# Side-chain swaps in a nanobody against UPF0235 protein CR163_009340

The starting design is a nanobody modelled against UPF0235 protein CR163_009340 from Prosthecochloris, lying across a largely helical surface. Every structure and binding outcome here comes from prediction, and none from measurement.

Target sequence: MVIVHDRRGSAVFSVRVQPRSSKRGFSGEFDGSLRIALTSPPVDDAANTECRKLLAKTLGVPRSGVHIVAGQTSRVKKISIEGQRAEDVLERLRAVAPDVSFEL

Starting nanobody: QVQLQESGGGLVQAGGSLRLSCVASGRTSSSYANVWFRQAPGKERKFVAAINDRGAYYAESVKGRFTISRDNAKNTVHLQMNSLKPEDTAVYYCHSLNFSAFVAYWGKGTQVTVSS

This is the structural model for those sequences.
């Protein structure tokens, strides 16, 4: 399951990115991380940019409010959504990734 | 490509009800999620409710009072808002996310004002 929790006025959760996919999208859960397929090549800036853009679009928040706070060069990344409550982000994630179990 | 148009906003007394509608035009057939957001003056846009093929999802602040539904034959999404409170006052935005292309569309918003 993916844990979404509050930290200093932001909602925080873990993702695992899969670059060079034929389609972008949510592809389940792995080891507590929401799996995200990206079309970008596995170079640092491209995948991180696409990850932030996809999450911003999905959650309906500005891209500037989506931060990668750990794992900039890793497939496993810690995401912070500025100014959003964890309980509300969790419900949005359930709406777009219904096959994934999310908990506070 | 997809245009969303909200309607049904207005002025209502606390305890009252409103029903918002969102009509989509130009939509291609595919799996998608429909979402309602709201934004009060000077505040961030906040999630209200969402609906997909698996069910309906609600922000804690509206659970039990608001009901989201959709009519796929008419490309229409509704938000039934009951037991309205002054804190529900906001511009309500319809939002559509196409899962296949990860393309998001926003409506222009409809004002809801709940007077005490």
């Amino acid at each position: 399951m993916v844990i979404v929790h509050d930290r200093r006025g932001s909602a925080v959760f873990s993702v695992r990115v899969q670059p060079r996919s034929s389609k972008r999208g949510f592809s389940g859960e792995f080891d507590g991380s929401l799996r995200i397929a990206l079309t970008s090549p596995p170079v640092d800036d491209a995948a991180n940019t696409e990850c932030r853009k996809l999450l911003a679009k999905t959650l309906g928040v500005p891209r500037s409010g989506v931060h990668i706070v750990a794992g900039q060069t890793s497939r496993v990344k810690k995401i912070s959504i500025e100014g959003q409550r964890a309980e509300d982000v969790l419900e949005r994630l359930r709406a777009v990734a219904p096959d994934v179990s999310f908990e506070l | 490509q997809v245009q969303l148009q909200e309607s049904g906003g207005g002025l209502v007394q606390a305890g009252g009800s409103l029903r918002l509608s969102c009509v989509a035009s130009g939509r291609t057939s595919s799996s998608y999620a429909n979402v309602w957001f709201r934004q009060a003056p000077g505040k961030e846009r906040k999630f209200v409710a969402a609906i997909n093929d698996r069910g309906a999802y609600y922000a804690e602040s509206v659970k039990g009072r608001f009901t989201i539904s959709r009519d796929n034959a008419k490309n229409t999404v509704h938000l039934q808002m009951n037991s309205l409170k002054p804190e529900d006052t906001a511009v309500y935005y319809c939002h559509s996310l196409n899962f296949s292309a990860f393309v998001a569309y926003w409506g222009k918003g409809t004002q809801v004002t709940v007077s005490s």

Numbering runs sequentially along each chain, without an antibody scheme, and all swaps are in the binder.

In the binder's CDR3, F102 nestles against target R24, G25, F26 and L54, while L97 meets target T58 and F99 meets target V96. In CDR2, Y57 lies on target R94 and A95, and N52 hydrogen-bonds to that alanine's backbone. Framework F37, F47 and W106 together cover target G60, D88, E91 and R92. This design is the current lead until a mutant outperforms it.

## A to I at position 50, N to V at 52, V to W at 103, A to W at 104

What is the net effect on binding? A large loss is predicted, and the mutant has no reliable placement. Valine cannot make binder N52's side-chain hydrogen bond to target A95, and the tryptophans may crowd target K57. Their separate costs are unknown.

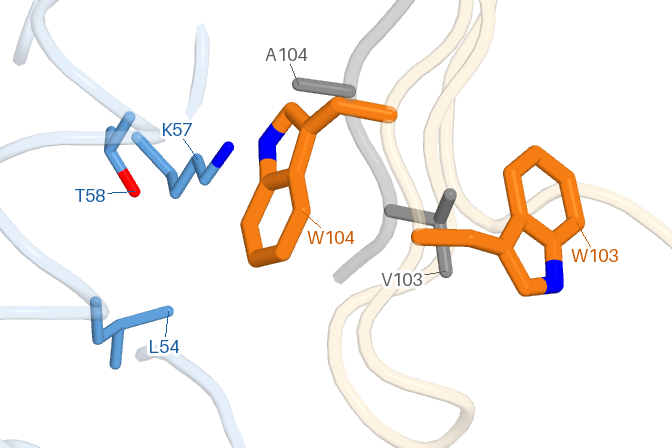
V to W at 103 and A to W at 104 near target L54, K57 and T58, with old side chains gray, new ones orange and target residues blue. Each close-up shows one of several predicted models, with close polar atoms joined by dashes; the discussion ignores those that don't recur across predictions.

## S to H at position 29

Does this swap improve the binder? It appears not; predicted binding is about the same. Neither residue at this CDR1 position keeps contact with the target, and the lead stays.

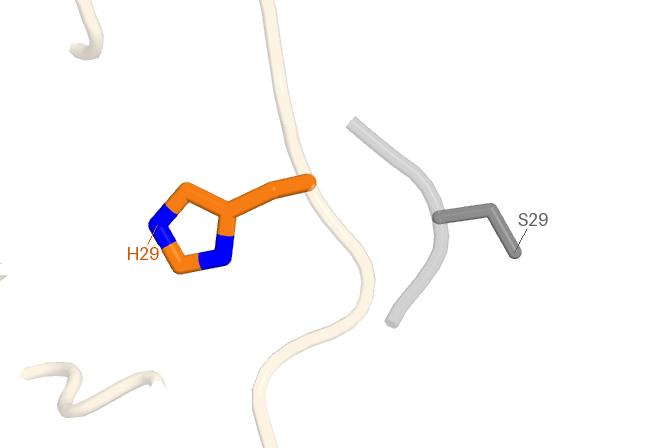
S to H at 29, with the old binder laid onto the new pose and no target residue close enough to draw.

## Y to F at position 57, A to S at 59, L to Y at 97

Would one expect this mutant to bind less well than the current lead? Yes, much weaker binding is predicted, with no dependable pose. Binder 57 loses its hydroxyl, and a tyrosine at 97 may be too bulky beside target T58, but neither explanation is tested alone.

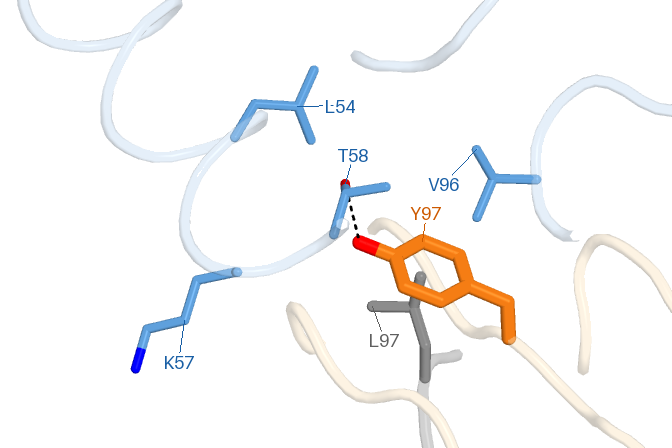
L to Y at 97 near target L54, K57, T58 and V96.

## R to V at position 54, A to N at 101, F to Y at 102, V to D at 103

How does binding change with these swaps? A gain is predicted, and this mutant becomes the current lead.

Binder Y102 keeps the ring against target G25, F26 and L54, reaches T58 instead of R24, and hydrogen-bonds to the backbone of F26. A hydroxyl plausibly suits this spot, where backbone borders hydrophobic side chains. Binder V54 still meets target P98 but gives up the arginine's salt bridge to target D99. Binder D103 only grazes target K57, and N101 has no lasting contact. No single swap can be credited.

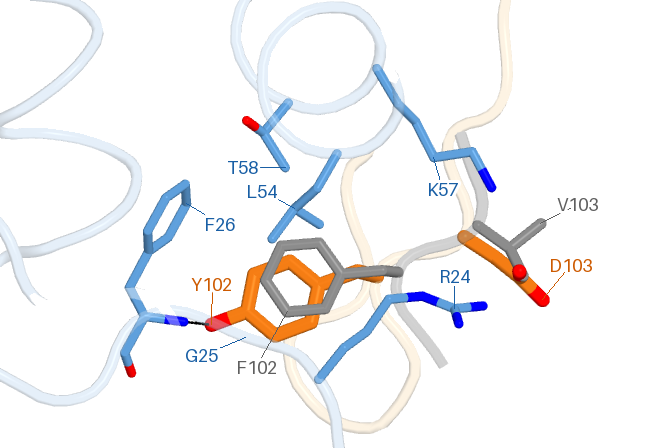
F to Y at 102 and V to D at 103 near target R24, G25, F26, L54, K57 and T58.

## A to I at position 33, A to T at 50, Y to E at 102

Is this mutant a better binder? It appears not; predicted binding falls sharply and the pose is uncertain. Glutamate puts a charge where the binder's ring met target F26 and L54, a likely mismatch. The larger residues near target A95 may also contribute.

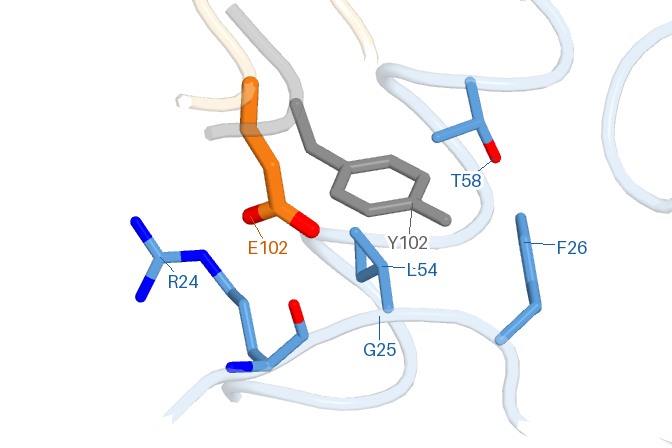
Y to E at 102, laid onto the earlier pose, near target R24, G25, F26, L54 and T58.

## V to L at position 35, L to G at 97, F to V at 99, N to D at 101

Should we anticipate weaker binding here? Yes, far weaker in the prediction. Binder G97 has no side chain to cover target T58 and V96, binder V99 meets target F26 instead of V96, and binder L35 only brushes target R92. Binder Y102 leaves target G25 and F26 for E50 and K53, suggesting that the smaller residues let CDR3 shift.

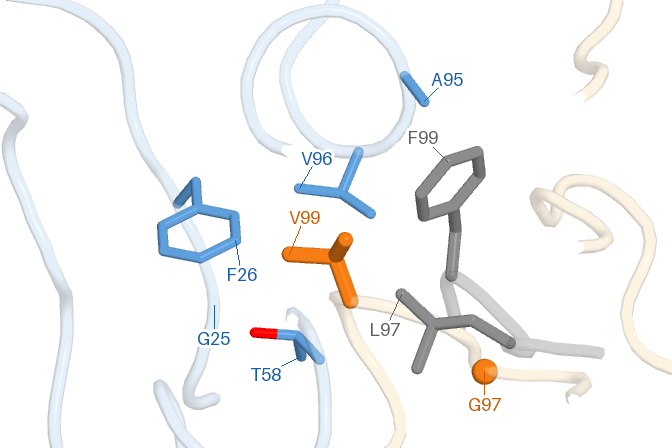
L to G at 97 and F to V at 99 near target G25, F26, T58, A95 and V96.

## Y to H at position 57, Y to W at 58, Y to F at 102

What do these swaps do to binding overall? They bring a large predicted loss and no trustworthy pose. In the current lead, binder Y57 spans target E91, R94 and A95, and binder Y58's backbone hydrogen-bonds to target E91. Phenylalanine at 102 allowed a pose in the starting design, so the CDR2 swaps are plausible suspects.

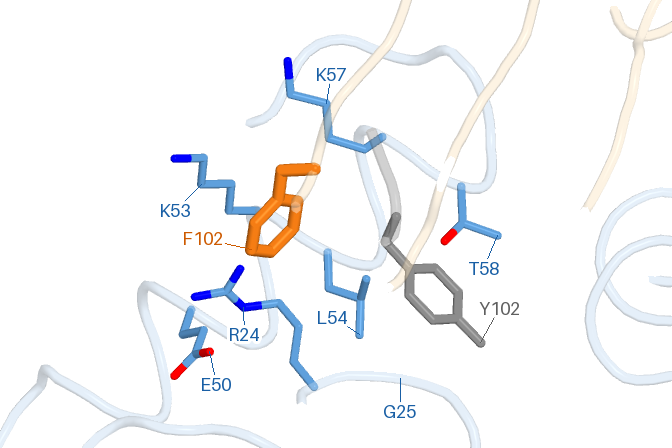
Y to F at 102 near target R24, G25, L54, K57 and T58.

## N to F at position 52, H to Q at 95, L to V at 97

Do these swaps help? It appears not; the mutant is predicted to bind much worse and finds no settled position. Phenylalanine cannot replace binder N52's hydrogen bond to target A95, and valine has less reach toward target T58 and V96. Binder H95 had only glancing contacts to lose.

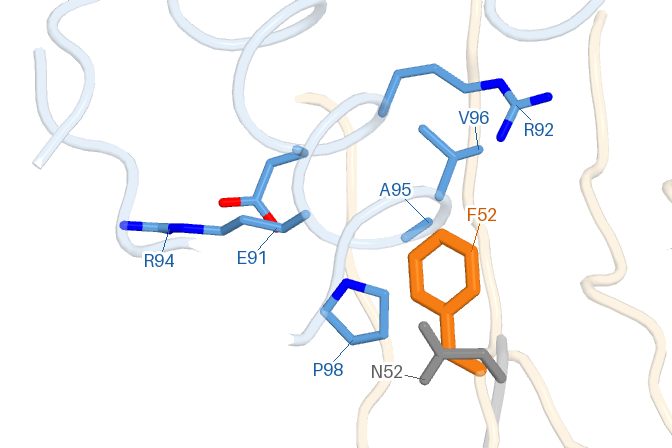
N to F at 52, laid onto the earlier pose, near target R94, A95, V96 and P98.

## Y to D at position 57, Y to N at 58, Y to L at 102

Would this mutant be expected to trail the current lead? Yes, predicted binding is far weaker, with no credible pose. Aromatic rings disappear from both binder loops, and D57 would bring a negative charge near target E91. Either could matter.

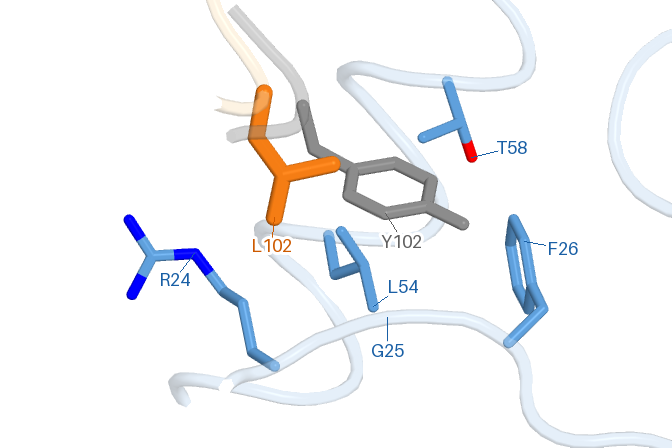
Y to L at 102, laid onto the earlier pose, near target G25, F26, L54 and T58.

## F to L at position 99

What is the net effect of this swap? Binding is predicted to improve, and the mutant becomes the current lead. Both residues rest against target V96, so the contacts do not explain the gain. Leucine may simply fit this hydrophobic spot more comfortably than a rigid ring.

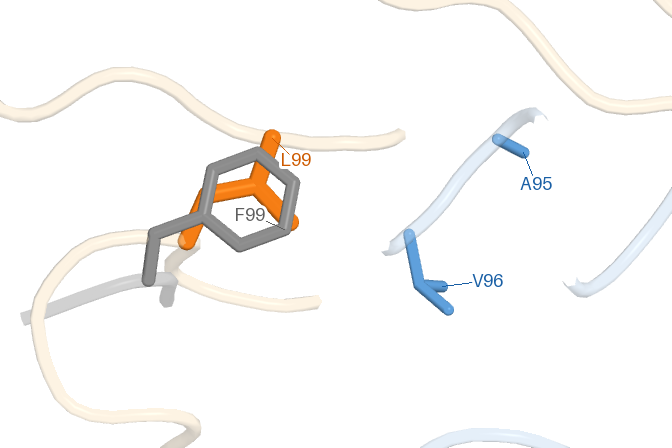
F to L at 99 near target A95 and V96.

## L to A at position 99

Is the binder improved by this swap? It appears not; predicted binding drops steeply. Alanine loses touch with target V96, and binder Y102 loses a backbone hydrogen bond to target K57. Position 99 seems to need enough hydrophobic reach to meet the target, perhaps steadying the loop too.

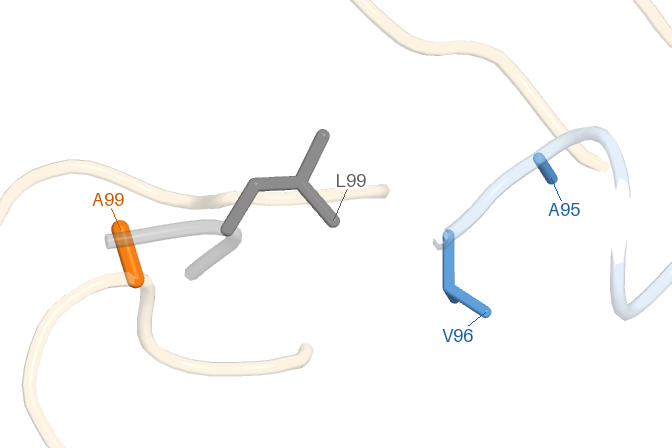
L to A at 99 near target A95 and V96.

## Y to K at position 57

Would one anticipate a weaker binder? Yes, weaker binding is predicted. Lysine still lies along target E91 and R94 but leaves A95. Backbone hydrogen bonds from binder Y58 to target E91 and binder E60 to target D88 vanish, as does binder Y102's contact with target T58. A broad ring apparently serves this helix better than a flexible positive chain, despite the nearby glutamate.

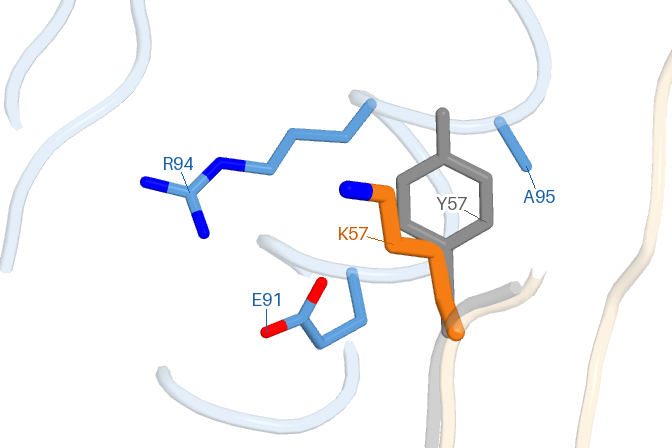
Y to K at 57 near target E91, R94 and A95.

## S to D at position 30, A to V at 33, G to R at 55

Where do these swaps leave binding? Ahead, by prediction, and all are carried into the current lead. Binder V33 sits against target A95, which alanine only skimmed, while D30 and R55 make no steady contact. The valine is the likeliest contributor, though it is not isolated.

The gain comes even though binder V54 leaves target P98, binder Y58 and Y102 lose backbone hydrogen bonds, and binder E44 approaches the like-charged target E82.

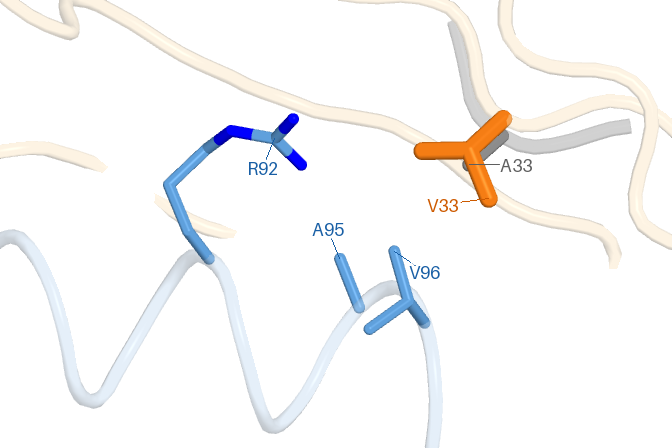
A to V at 33 near target R92, A95 and V96.

## N to D at position 34, N to D at 98, S to N at 100

Does this mutant improve on the current lead? It appears not; predicted binding is comparable, and the lead stays. Neither aspartate engages the target, and binder N100 just brushes target K23. Binder F37 and Y57 lose contact with target L59 and E91 respectively, perhaps offset by binder E44 moving away from target E82.

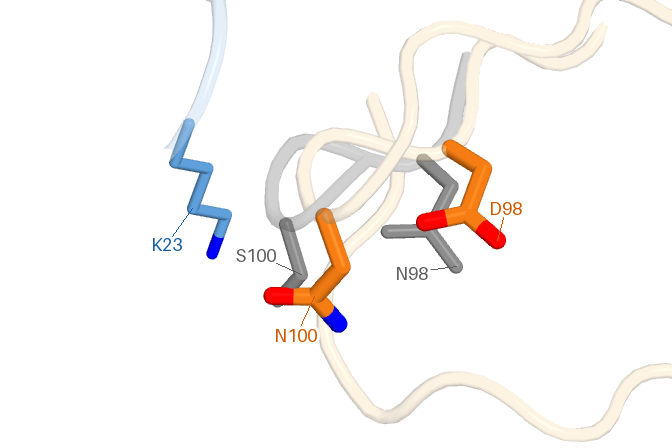
N to D at 98 and S to N at 100, with target K23.

## Y to V at position 57, L to V at 99, Y to V at 102, D to W at 103

Is weaker binding expected from these swaps? Yes, a severe loss is predicted, with no reliable pose. The valines shorten side chains that cover target A95, V96 and F26. Tryptophan also removes the salt bridge that binder D103 makes with target K57 in the current lead.

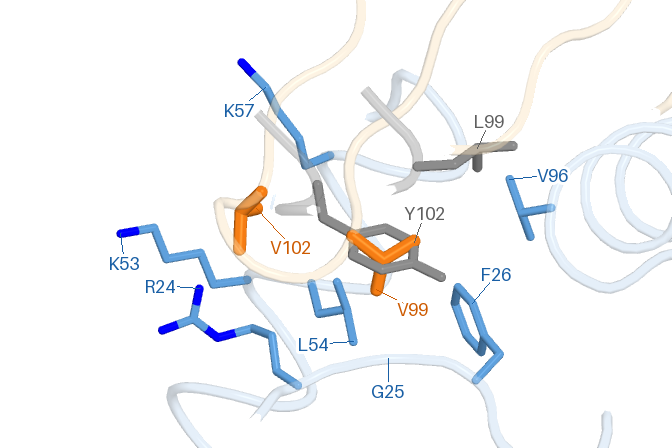
L to V at 99 and Y to V at 102 near target G25, F26, L54, K57 and V96.

## S to H at position 29

What net effect does this swap have on the current lead? Essentially none is predicted, and it is not kept. As before, binder position 29 stays clear of the target with either side chain.

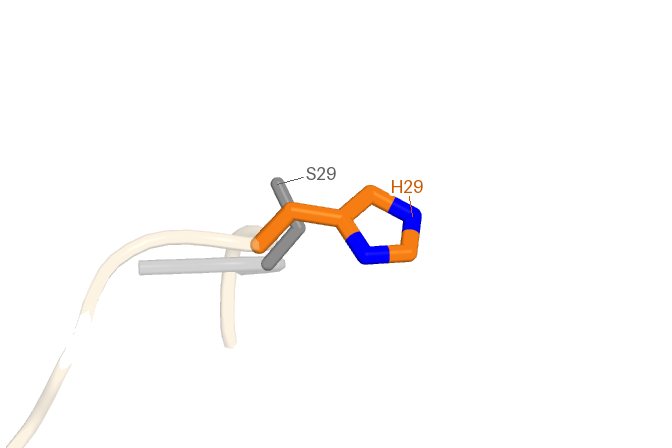
S to H at 29, with no target residue close enough to draw.

## A to H at position 50, A to P at 59, L to I at 99

Do these swaps make a better binder? It appears not; predicted binding worsens. Binder H50 reaches target E91, R92 and A95, and binder Y57 gains a hydrogen bond to target D88. However, binder F37, F47 and Y57 lose target L59, E91 and R94 respectively, and binder I99 scarcely meets target V96. The new contacts may come at the expense of better ones.

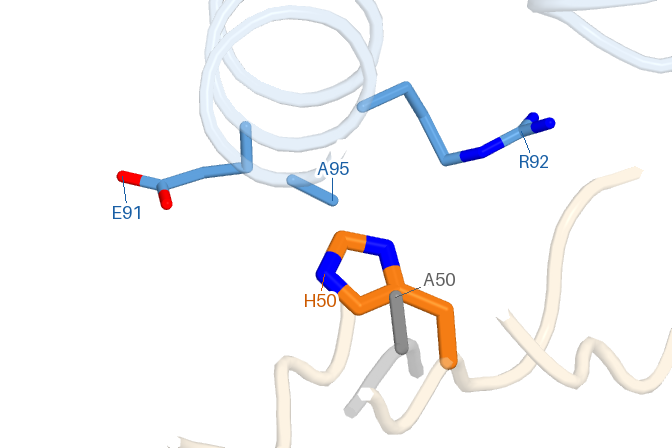
A to H at 50 near target E91, R92 and A95.

## V to L at position 33, Y to R at 58, Y to T at 102, A to S at 104

Would one expect binding to fall? Yes, a large fall is predicted. Binder T102 touches target R24 and L54 and makes a backbone hydrogen bond to K57, but leaves G25 and F26 uncovered. Binder S104 loosens against target K57. Contacts at binder 33 and 58 change little, which points tentatively to CDR3.

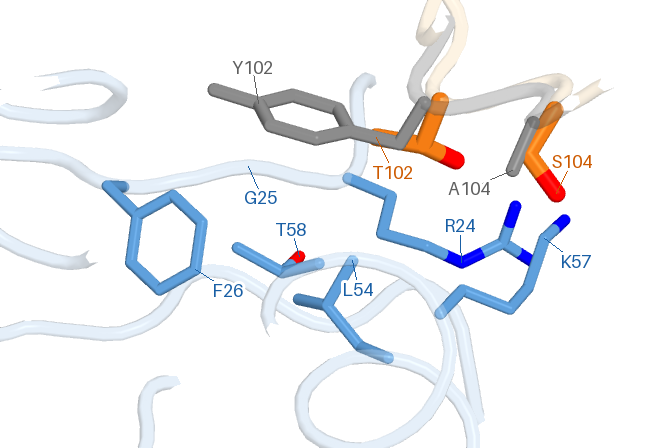
Y to T at 102 and A to S at 104 near target R24, G25, F26, L54 and K57.

## N to R at position 52, Y to T at 57, L to P at 99, Y to L at 102

What is the overall effect on binding? A large loss is predicted. Binder R52, T57 and K63 form new polar links to the target's V96 backbone, E91 backbone and E91 side chain respectively. Yet T57 leaves target R94 and A95, binder P99 loses target V96, and binder L102 loses target G25. The polar gains apparently cannot replace the lost packing.

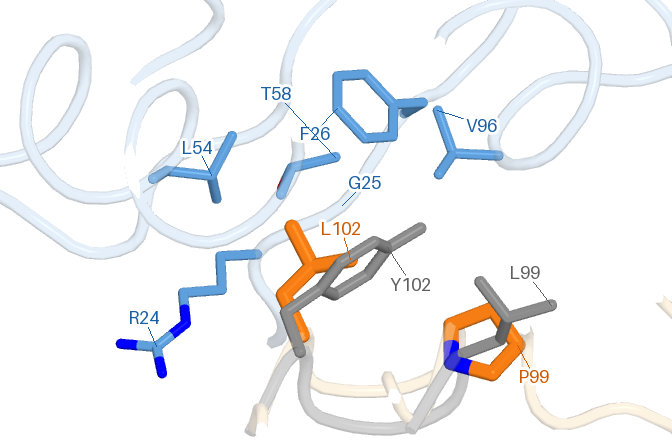
L to P at 99 and Y to L at 102 near target G25, F26, L54 and V96.

## The resulting design

The best design carries D30, V33, V54, R55, L99, N101, Y102 and D103. It is predicted to bind far better than the start, with a confidently modelled interface.

Final nanobody: QVQLQESGGGLVQAGGSLRLSCVASGRTSDSYVNVWFRQAPGKERKFVAAINDVRAYYAESVKGRFTISRDNAKNTVHLQMNSLKPEDTAVYYCHSLNLSNYDAYWGKGTQVTVSS

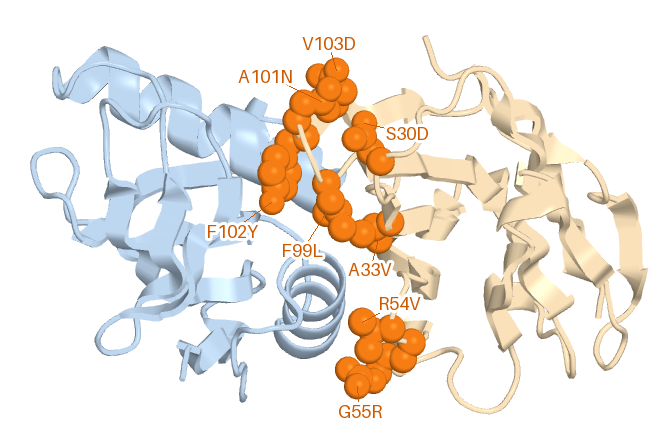
The final complex, with the target pale blue, the binder pale orange and side chains that differ from the start as orange spheres.

## What this target wants

The predictions favor leucine at binder 99 against target V96, and tyrosine at binder 57 across target E91, R94 and A95. Single swaps support both.

Combined swaps suggest a ring at binder 102, preferably tyrosine, over target G25, F26 and L54. They also favor binder L97 against target T58 and V96, binder V33 and hydrogen-bonding N52 at target A95, and acidic D103 with small A104 beside target K57. Framework F37, F47 and W106 provide aromatic cover around target G60 and R92, though they are never varied.

The predictions argue against shortening binder 97 or 99, removing the rings at 57 or 102, and trading close packing for extra polar contacts. Swaps away from the target, as at binder 29, offer little predicted benefit.